Side-chain requirements of a minibinder directed at a MarR family regulator

A surface that mixes arginines with exposed aromatic rings poses two chemical problems at once: a binder must compensate the charges it covers, and it must fit the nonpolar groups closely enough to exclude water. The target, a putative MarR family transcriptional regulator from Pseudodesulfovibrio, presented such a surface on a largely helical site. All structures and effects described here were computed by comparing predicted complexes, and none was measured.

Target sequence: MIDFRKRRLDSLGFRVARLFRINGCLLEKKLAGSGLTMGQVPYIQITLEKGGQTQDQLAARACVNRAATARTLKTLEKLDFVVRKENPKNRRQKLVYPTDKAREVLPHLLGILDEHDDMMFNDFSTEEKELLLRLLDRVIGTVKTELGSCGKESCYER

Starting binder, 75 residues in three helices: MSSEEIIEEIEELIEDALSLLAFKLFANGDPDPFKIARRIEKAMRKQLKEAEENGKLEEFLESVEEFLEEVIKFV

The predicted pose of the binder on its target:
């Protein structure tokens, strides 16, 4: 029988999972007024950073499988946040572009995310926040290095 | 452990299992991982109440531990 109490006390993985779920629940409520889900926001940001990406490029950048990416983009297209156009250089590919609706909603979405971040760190000094983020980045770097040894880098790099 | 302590441990294990499950569902591209986790949470909390009423908290604790083991193995 695994001693799960001790594992919780010593584990980053359980802490990350708890934070992810709690944040997901809170952000779902804050995003509901925009008609968007937490899983959709990264695609709006990524397409606005650079239009004309393929669906495969978006899947890699969002770290989400191809089928789920296609499903999310179809929904975003129905909501008029993106359009998909045939690539003139490769008719089998579609290029994804943001709409004016995406440009108009982005400041609101970023405001929600910034306010949420401020809430999470309300009781932290600037030094404490910066240290936590640096230590987390170091852990992420270790895992990325190990993943690169297995030849699976696309999810975290692009 | 008192009944109160057992209930607290069960609740912590439920939260850990559902948090990890929601994360894995999200990573696999599920469109609504939080809804799935909430549905399972509702069922497990009903089972906790039944286990308390029937004097079976220790048996339920073991089943929740097994559930968390299954979630850890889920890919």
């Amino acid at each position: 029988m695994i001693d799960f109490r001790k594992r919780r006390l010593d584990s980053l993985g359980f802490r990350v999972a708890r934070l992810f779920r709690i944040n997901g629940c809170l952000l779902e409520k804050k995003l509901a007024g925009s008609g968007l889900t937490m899983g959709q926001v990264p695609y709006i940001q990524i397409t606005l950073e650079k239009g004309g990406q393929t669906q495969d490029q978006l899947a890699a950048r969002a770290c989400v499988n191809r089928a789920a990416t296609a499903r999310t983009l179809k929904t975003l297209e129905k909501l008029d946040f993106v359009v998909r156009k045939e690539n003139p250089k490769n008719r089998r590919q579609k290029l994804v572009y943001p709409t004016d609706k995406a440009r108009e909603v982005l400041p609101h979405l970023l405001g929600i995310l910034d306010e949420h971040d401020d809430m999470m760190f309300n009781d932290f000094s600037t030094e404490e926040k910066e240290l936590l983020l640096r230590l987390l980045d170091r852990v992420i770097g270790t895992v990325k290095t190990e993943l690169g040894s297995c030849g699976k880098e696309s999810c975290y790099e692009r | 452990m008192s009944s109160e302590e057992i209930i607290e441990e069960i609740e912590e294990l439920i939260e850990d299992a559902l948090s990890l499950l929601a994360f894995k569902l999200f990573a696999n591209g599920d469109p609504d991982p939080f809804k799935i986790a909430r549905r399972i949470e509702k069922a497990m909390r009903k089972q906790l109440k039944e286990a308390e009423e029937n004097g079976k908290l220790e048996e339920f604790l073991e089943s929740v531990e097994e559930f968390l083991e299954e979630v850890i193995k889920f890919v």

A script chose the mutations, applying each set to the best design so far. The first design combined Ser19Ala with Glu41Asp. Binder Ser19, in helix 1, had rested against target Ala17, Arg18 and Arg21, while Glu41 in binder helix 2 had formed a salt bridge with that same Arg21. In this variant, predicted recognition of the target was poorer than in the starting design. No reliable complex was obtained; loss of the hydroxyl or the shorter reach of aspartate may have contributed.

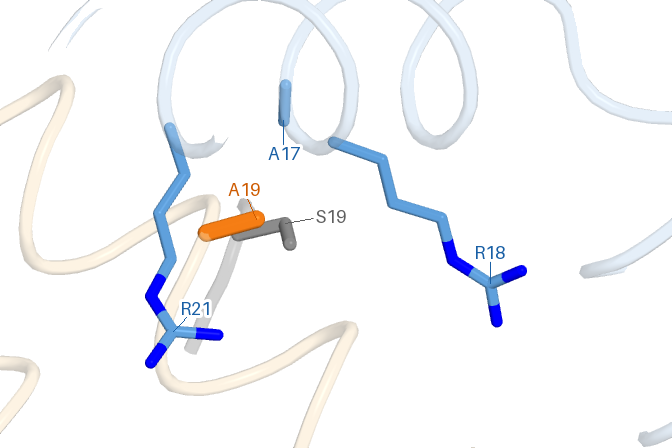
Ser19Ala is shown beside target Ala17, Arg18 and Arg21, with the old side chain gray, the new one orange and target residues blue. In every panel, a dashed line is a polar contact in that particular model; a bond that most other predictions lack is treated as absent in the text.

Asp16Gly, Leu18Phe and Gly29Ala came next. Binder Asp16 had paired with target Arg8 and Arg18 and touched target Phe14, binder Leu18 had lain against target Arg21, and the backbone of binder Gly29 had hydrogen-bonded to target Arg71. Together, the mutations hurt predicted binding. The binder could not be placed with confidence, and removal of an acid between arginines was only one possible cause.

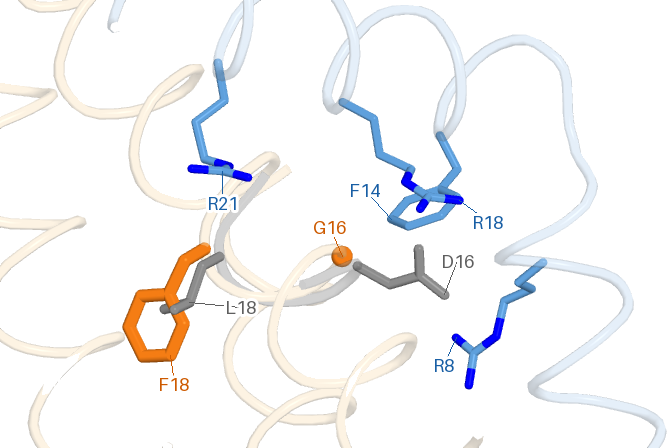
Asp16Gly and Leu18Phe are shown with target Arg8, Phe14, Arg18 and Arg21.

Asp16Glu lengthened the same acid, accompanied by Pro31Val and Asp32Asn in the loop after helix 1. Binder Pro31 had made no lasting contact, and binder Asp32 had sat near the like charge of target Glu28. For this binder, the combination was predicted to hinder binding. Its placement was uncertain, so any relief of repulsion could not be separated from the other changes.

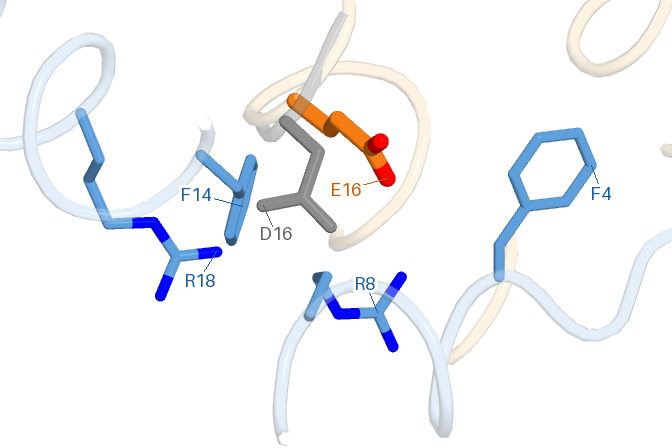
Asp16Glu is shown with target Phe4, Arg8, Phe14 and Arg18.

Another design introduced Glu12Tyr, Phe26Tyr and Ile72Tyr. The original residues had, respectively, bonded to target Arg18, covered target Phe20 and Gly39, and grazed target Phe4 and Phe14. Computed affinity afterwards stood below that of the starting design. No dependable arrangement emerged, leaving both lost charge and added bulk as possible explanations.

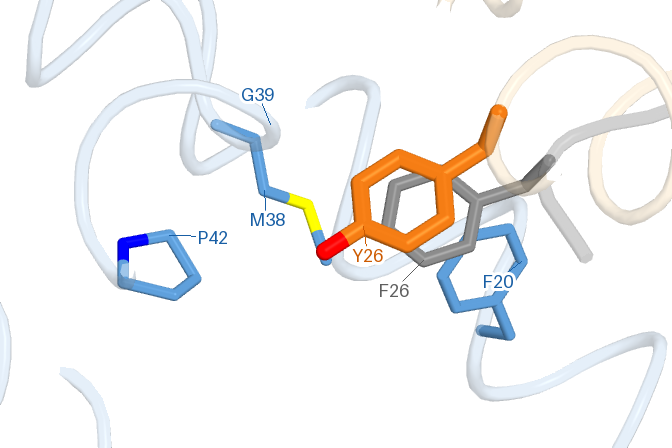
Phe26Tyr is shown with target Phe20, Met38, Gly39 and Pro42.

Glu65Asn altered a helix 3 residue that had leaned on target Phe4. Modelled recognition was about equal to that of the starting design, which was retained. The asparagine found no steady partner, suggesting that the original contact contributed little in this setting.

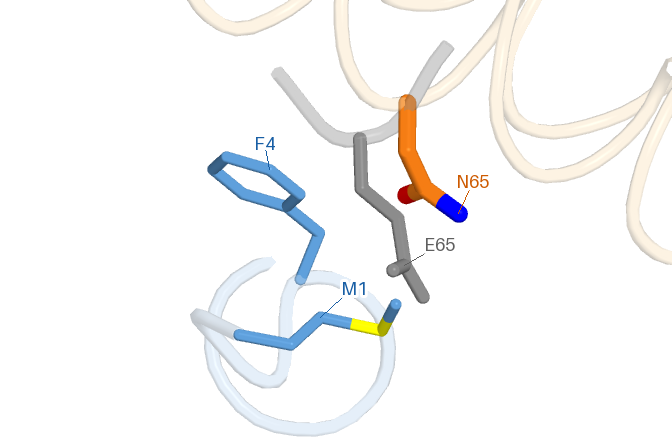
Glu65Asn is shown with target Met1 and Phe4.

Arg38His and Ile72Met replaced a helix 2 arginine paired with target Glu28 and the helix 3 isoleucine bordering target Phe4 and Phe14. The pair left predicted binding essentially unchanged. The histidine only brushed target Arg21, and the methionine target Phe4, so the salt bridge appeared dispensable.

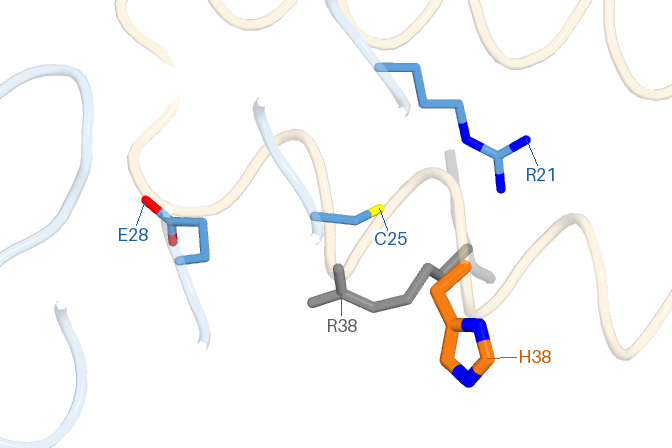
Arg38His is shown with target Arg21, Cys25 and Glu28.

Glu12Asp, Ser19Asp and Phe23Leu all lay in helix 1. Binder Glu12 had engaged target Arg18, binder Ser19 had met target Ala17, Arg18 and Arg21, and binder Phe23 had touched target Phe20. The set was computed to be roughly neutral for binding and was not kept. Binder Asp19 paired with target Arg18 and Arg21, while binder Asp12 took over target Arg8 from binder Glu9. The charges seemed to have changed partners without net benefit.

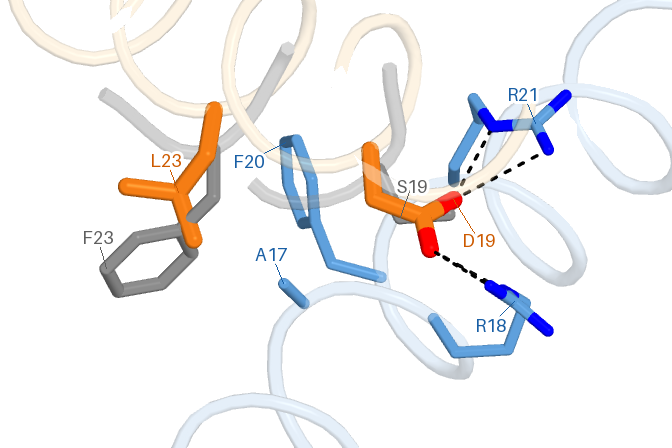
Ser19Asp and Phe23Leu are shown with target Ala17, Arg18, Phe20 and Arg21.

The same serine was changed by Ser19Ile, alongside Glu15Gly and Leu68Phe. Binder Glu15 had touched target Arg18 and paired with target Arg21, and binder Leu68 had contacted target Phe4 and Phe14. Expected affinity fell below that of the starting design. No trustworthy complex was available to explain this, although glycine tends to destabilize helices and the larger side chains might have crowded the interface.

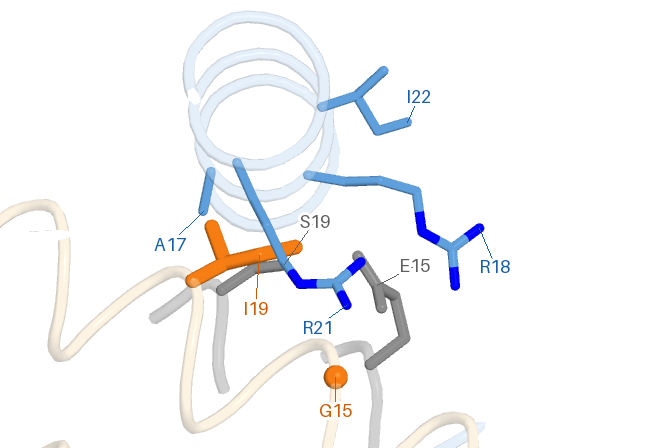
Ser19Ile and Glu15Gly are shown with target Ala17, Arg18, Arg21 and Ile22.

Glu9Arg, Leu20Ile and Glu69Asp replaced, in order, the partners of target Arg8, of target Ala17, and of target Ile2 and Phe4. Predicted recognition was poorer than in the best design so far. The binder's position was unresolved. Repulsion between the new arginine and target Arg8 was plausible, but that mutation was not tested alone.

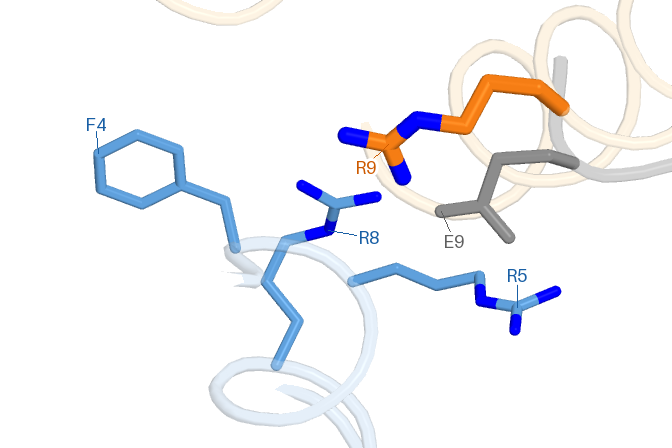
Glu9Arg is shown with target Phe4, Arg5 and Arg8.

Gly29Phe changed only the loop residue whose backbone had bonded to target Arg71. It hurt modelled binding, and no convincing complex formed. Glycine permits backbone angles that other residues disfavor, so the turn may have needed it, consistent with the earlier design containing Gly29Ala.

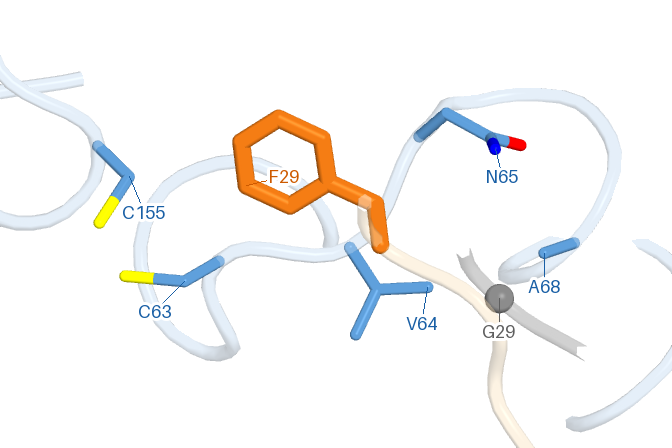
Gly29Phe is shown with target Cys63, Val64, Asn65 and Ala68.

Glu12Asp was then made alone, shortening the residue that had held target Arg18 by a salt bridge and a backbone hydrogen bond. It was approximately neutral for predicted binding, and the starting design remained in place. The salt bridge survived, while the backbone bond disappeared, as did that from binder Gly29 to target Arg71. Charge probably mattered more here than length.

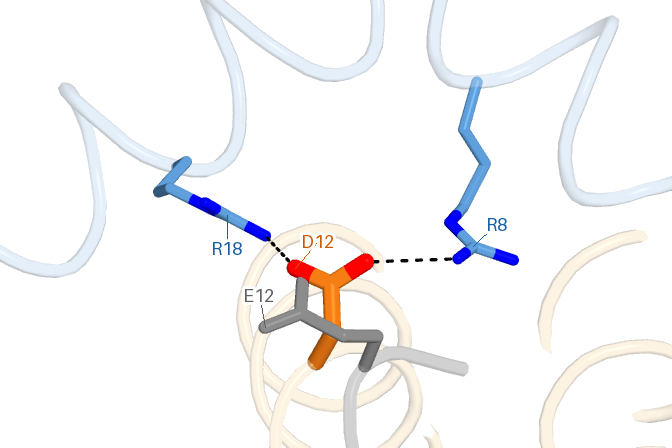
Glu12Asp is shown with target Arg8 and Arg18.

Ala27Met and Asn28Asp modified the end of helix 1, where the alanine had lacked a steady partner and the asparagine had only skimmed target Asn65. Computed affinity rose above that of the starting design, and both mutations were carried forward. The backbones of binder Met27 and Asp28 bonded to target Asn65 and Arg71, respectively, and the bond from binder Gly29 was lost. Elsewhere, binder Glu12 gained a salt bridge with target Arg8, and binder Ile72 settled against target Phe4. The helix end may have been better seated, but neither mutation could be credited separately.

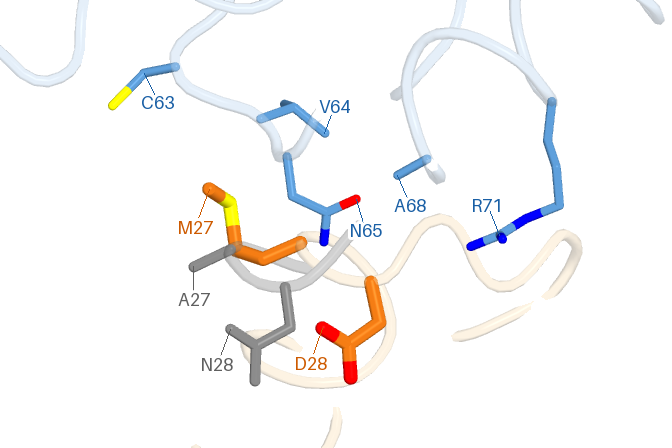
Asn28Asp and Ala27Met are shown with target Cys63, Val64, Asn65, Ala68 and Arg71.

Glu12Asp was repeated on this background, where the glutamate had bridged target Arg8 and Arg18. Predicted recognition roughly matched the best design so far, and glutamate was retained. The aspartate paired with target Arg5 and Arg18 amid several packing shifts, again suggesting that either acid could serve.

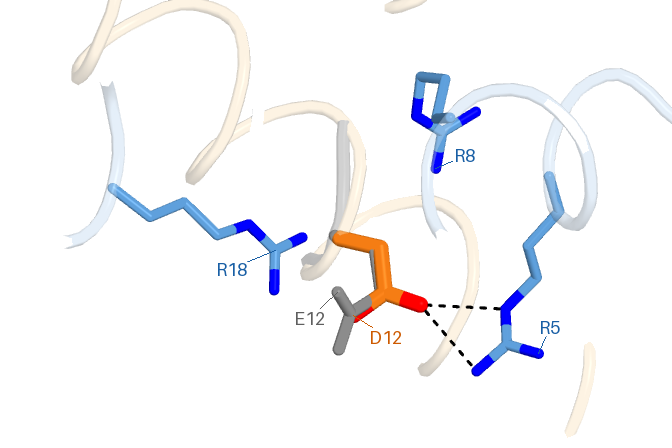
Glu12Asp is shown with target Arg5, Arg8 and Arg18.

Glu62Lys reversed the charge of a helix 3 residue with no persistent target contact. It made no clear difference to expected binding and was not adopted. The lysine scarcely reached target Met1 and presumably remained mostly in solvent.

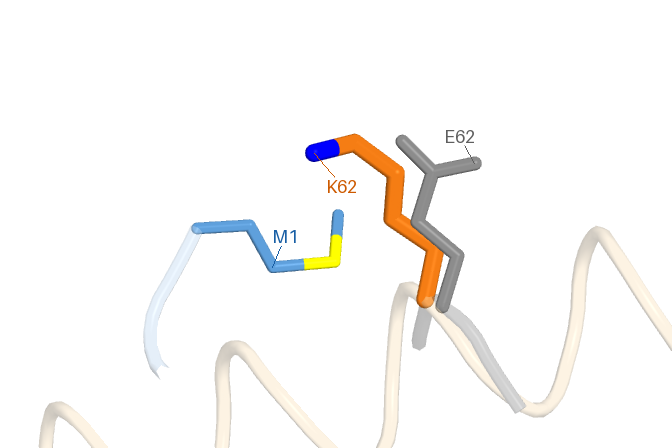
Glu62Lys is shown with target Met1.

Ile10Thr put a small polar residue at a helix 1 position that had also lacked a regular target partner. It was about neutral for modelled binding and was set aside. Threonine likewise made no steady contact, and lost packing between binder Asp16 and target Arg8 apparently cost little.

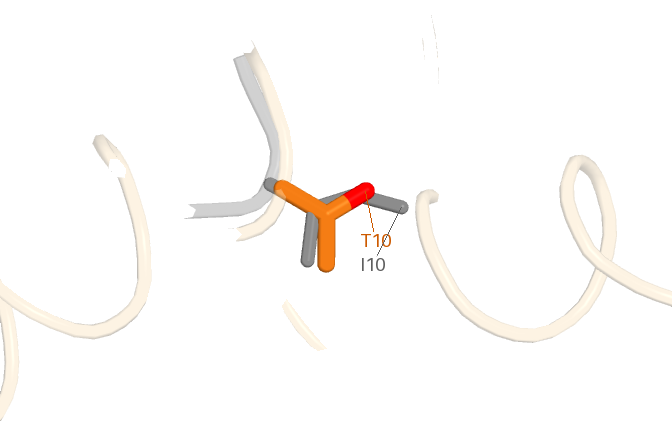
Ile10Thr is shown with no target residue near enough to be drawn.

Leu20Phe, Glu65Asn and Glu69Leu were introduced together. Binder Leu20 had touched target Ala17, binder Glu65 now only grazed target Phe4, and binder Glu69 had lain against target Ile2 and Phe4. Predicted affinity stood far above that of the best design so far, and all three were kept. Binder Phe20 spread across target Gly13, Phe14 and Ala17, plausibly filling space over the small glycine and alanine. Binder Leu69 offered target Ile2 and Phe4 a nonpolar neighbor in place of an acid. Binder Asn65 contacted target Met1 and Phe4 and hydrogen-bonded to the backbone of target Ile2, while binder Leu61 and Glu62 also met target Met1. Since Glu65Asn alone had been neutral, any benefit from it probably depended on its new surroundings.

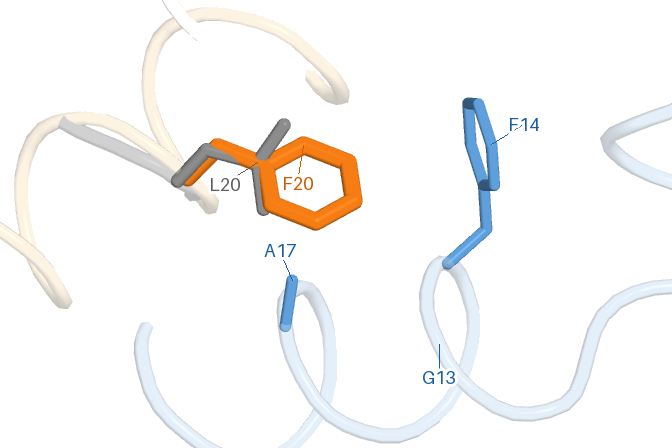
Leu20Phe is shown with target Gly13, Phe14 and Ala17.

Glu9Leu replaced an acid that had rested on target Arg5 and paired with target Arg8. Computed recognition was poorer than in the best design so far. Leucine kept the former contact but could not form the salt bridge, and binder Glu12 turned from target Arg18 toward target Arg5. The acid may thus have organized neighboring charge pairs, consistent with the design containing Glu9Arg.

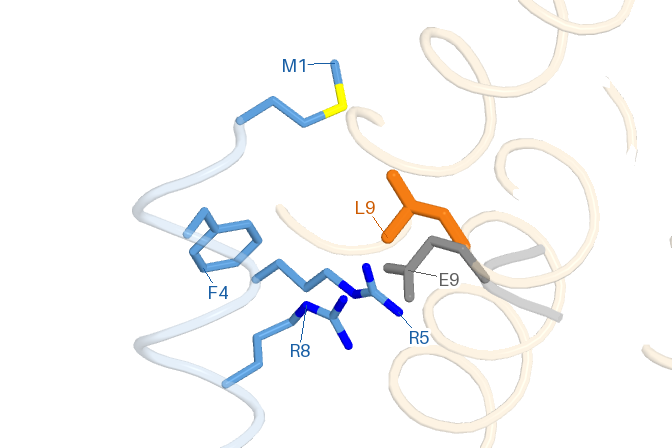
Glu9Leu is shown with target Met1, Phe4, Arg5 and Arg8.

Asn65Leu exchanged the amide that had touched target Met1 and Phe4 and bonded to the backbone of target Ile2. It hurt predicted binding. Of those partners, leucine retained only Phe4. As the side chains are similar in size, the missing hydrogen bond was a likely cause, although contacts along helix 1 also shifted.

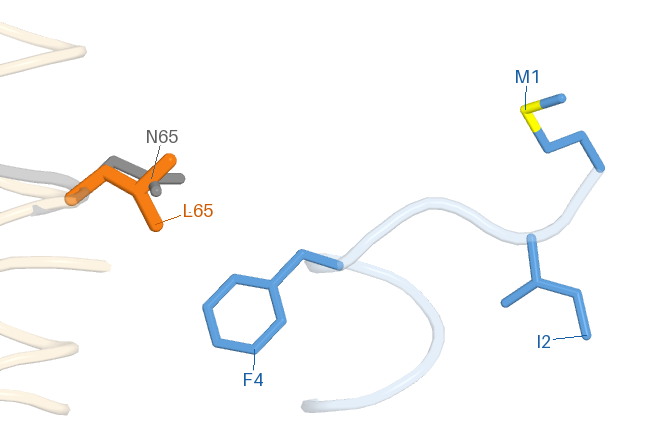
Asn65Leu is shown with target Met1, Ile2 and Phe4.

Phe23Met substituted a flexible side chain for the ring that had lain against target Phe20. For this binder, the mutation was predicted to help binding, and it was kept. Methionine reached both target Ala17 and Phe20, although binder Met27 lost its backbone bond to target Asn65. Leucine had made the same contacts in an earlier, neutral combination, so the gain may have reflected methionine's finer fit beside the new binder Phe20.

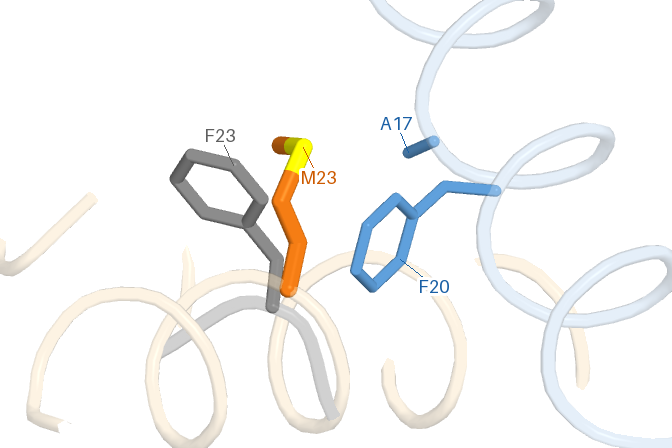
Phe23Met is shown with target Ala17 and Phe20.

This design was the best overall, with predicted binding far better than at the start. It carried Leu20Phe, Phe23Met, Ala27Met, Asn28Asp, Glu65Asn and Glu69Leu, and its interface was modelled with confidence.

Final sequence: MSSEEIIEEIEELIEDALSFLAMKLFMDGDPDPFKIARRIEKAMRKQLKEAEENGKLEEFLESVNEFLLEVIKFV

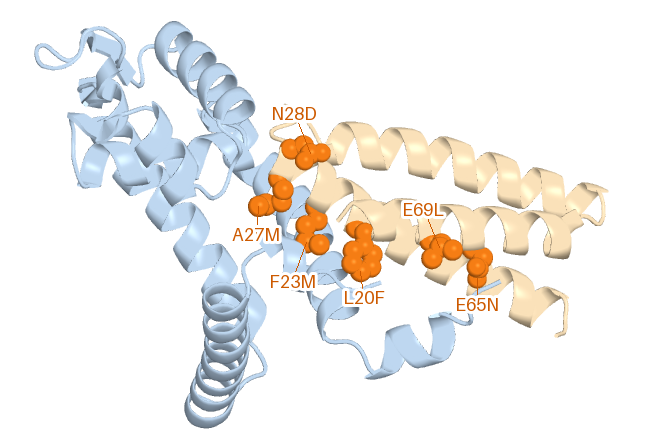
The final complex is shown with the target pale blue, the binder pale orange and side chains that differ from the start as orange spheres.

Overall, the predictions favored an acidic stretch of binder helix 1, with Glu9, Glu15, Asp16 and either acid at position 12 facing target Arg8, Arg18 and Arg21, supported by Glu41 in binder helix 2. Beside it they favored close nonpolar packing: binder Phe20 over target Gly13, Phe14 and Ala17, and flexible binder Met23, with aromatic Phe26 and Phe34, around target Phe20. Binder Met27 and Asp28 were favored as a pair, with the methionine finally resting on target Cys63, although their backbone bonds did not persist. The target's N-terminus was best met by a hydrogen-bonding amide at binder position 65 among nonpolar Leu61, Leu68, Leu69 and Ile72. The predictions disfavored leucine at binder positions 9 and 65 and a bulky ring in place of binder Gly29. Less certainly, because the mutations came in groups, they also argued against disturbing binder Glu15, Asp16, Phe26 or Glu41, or making binder position 19 nonpolar.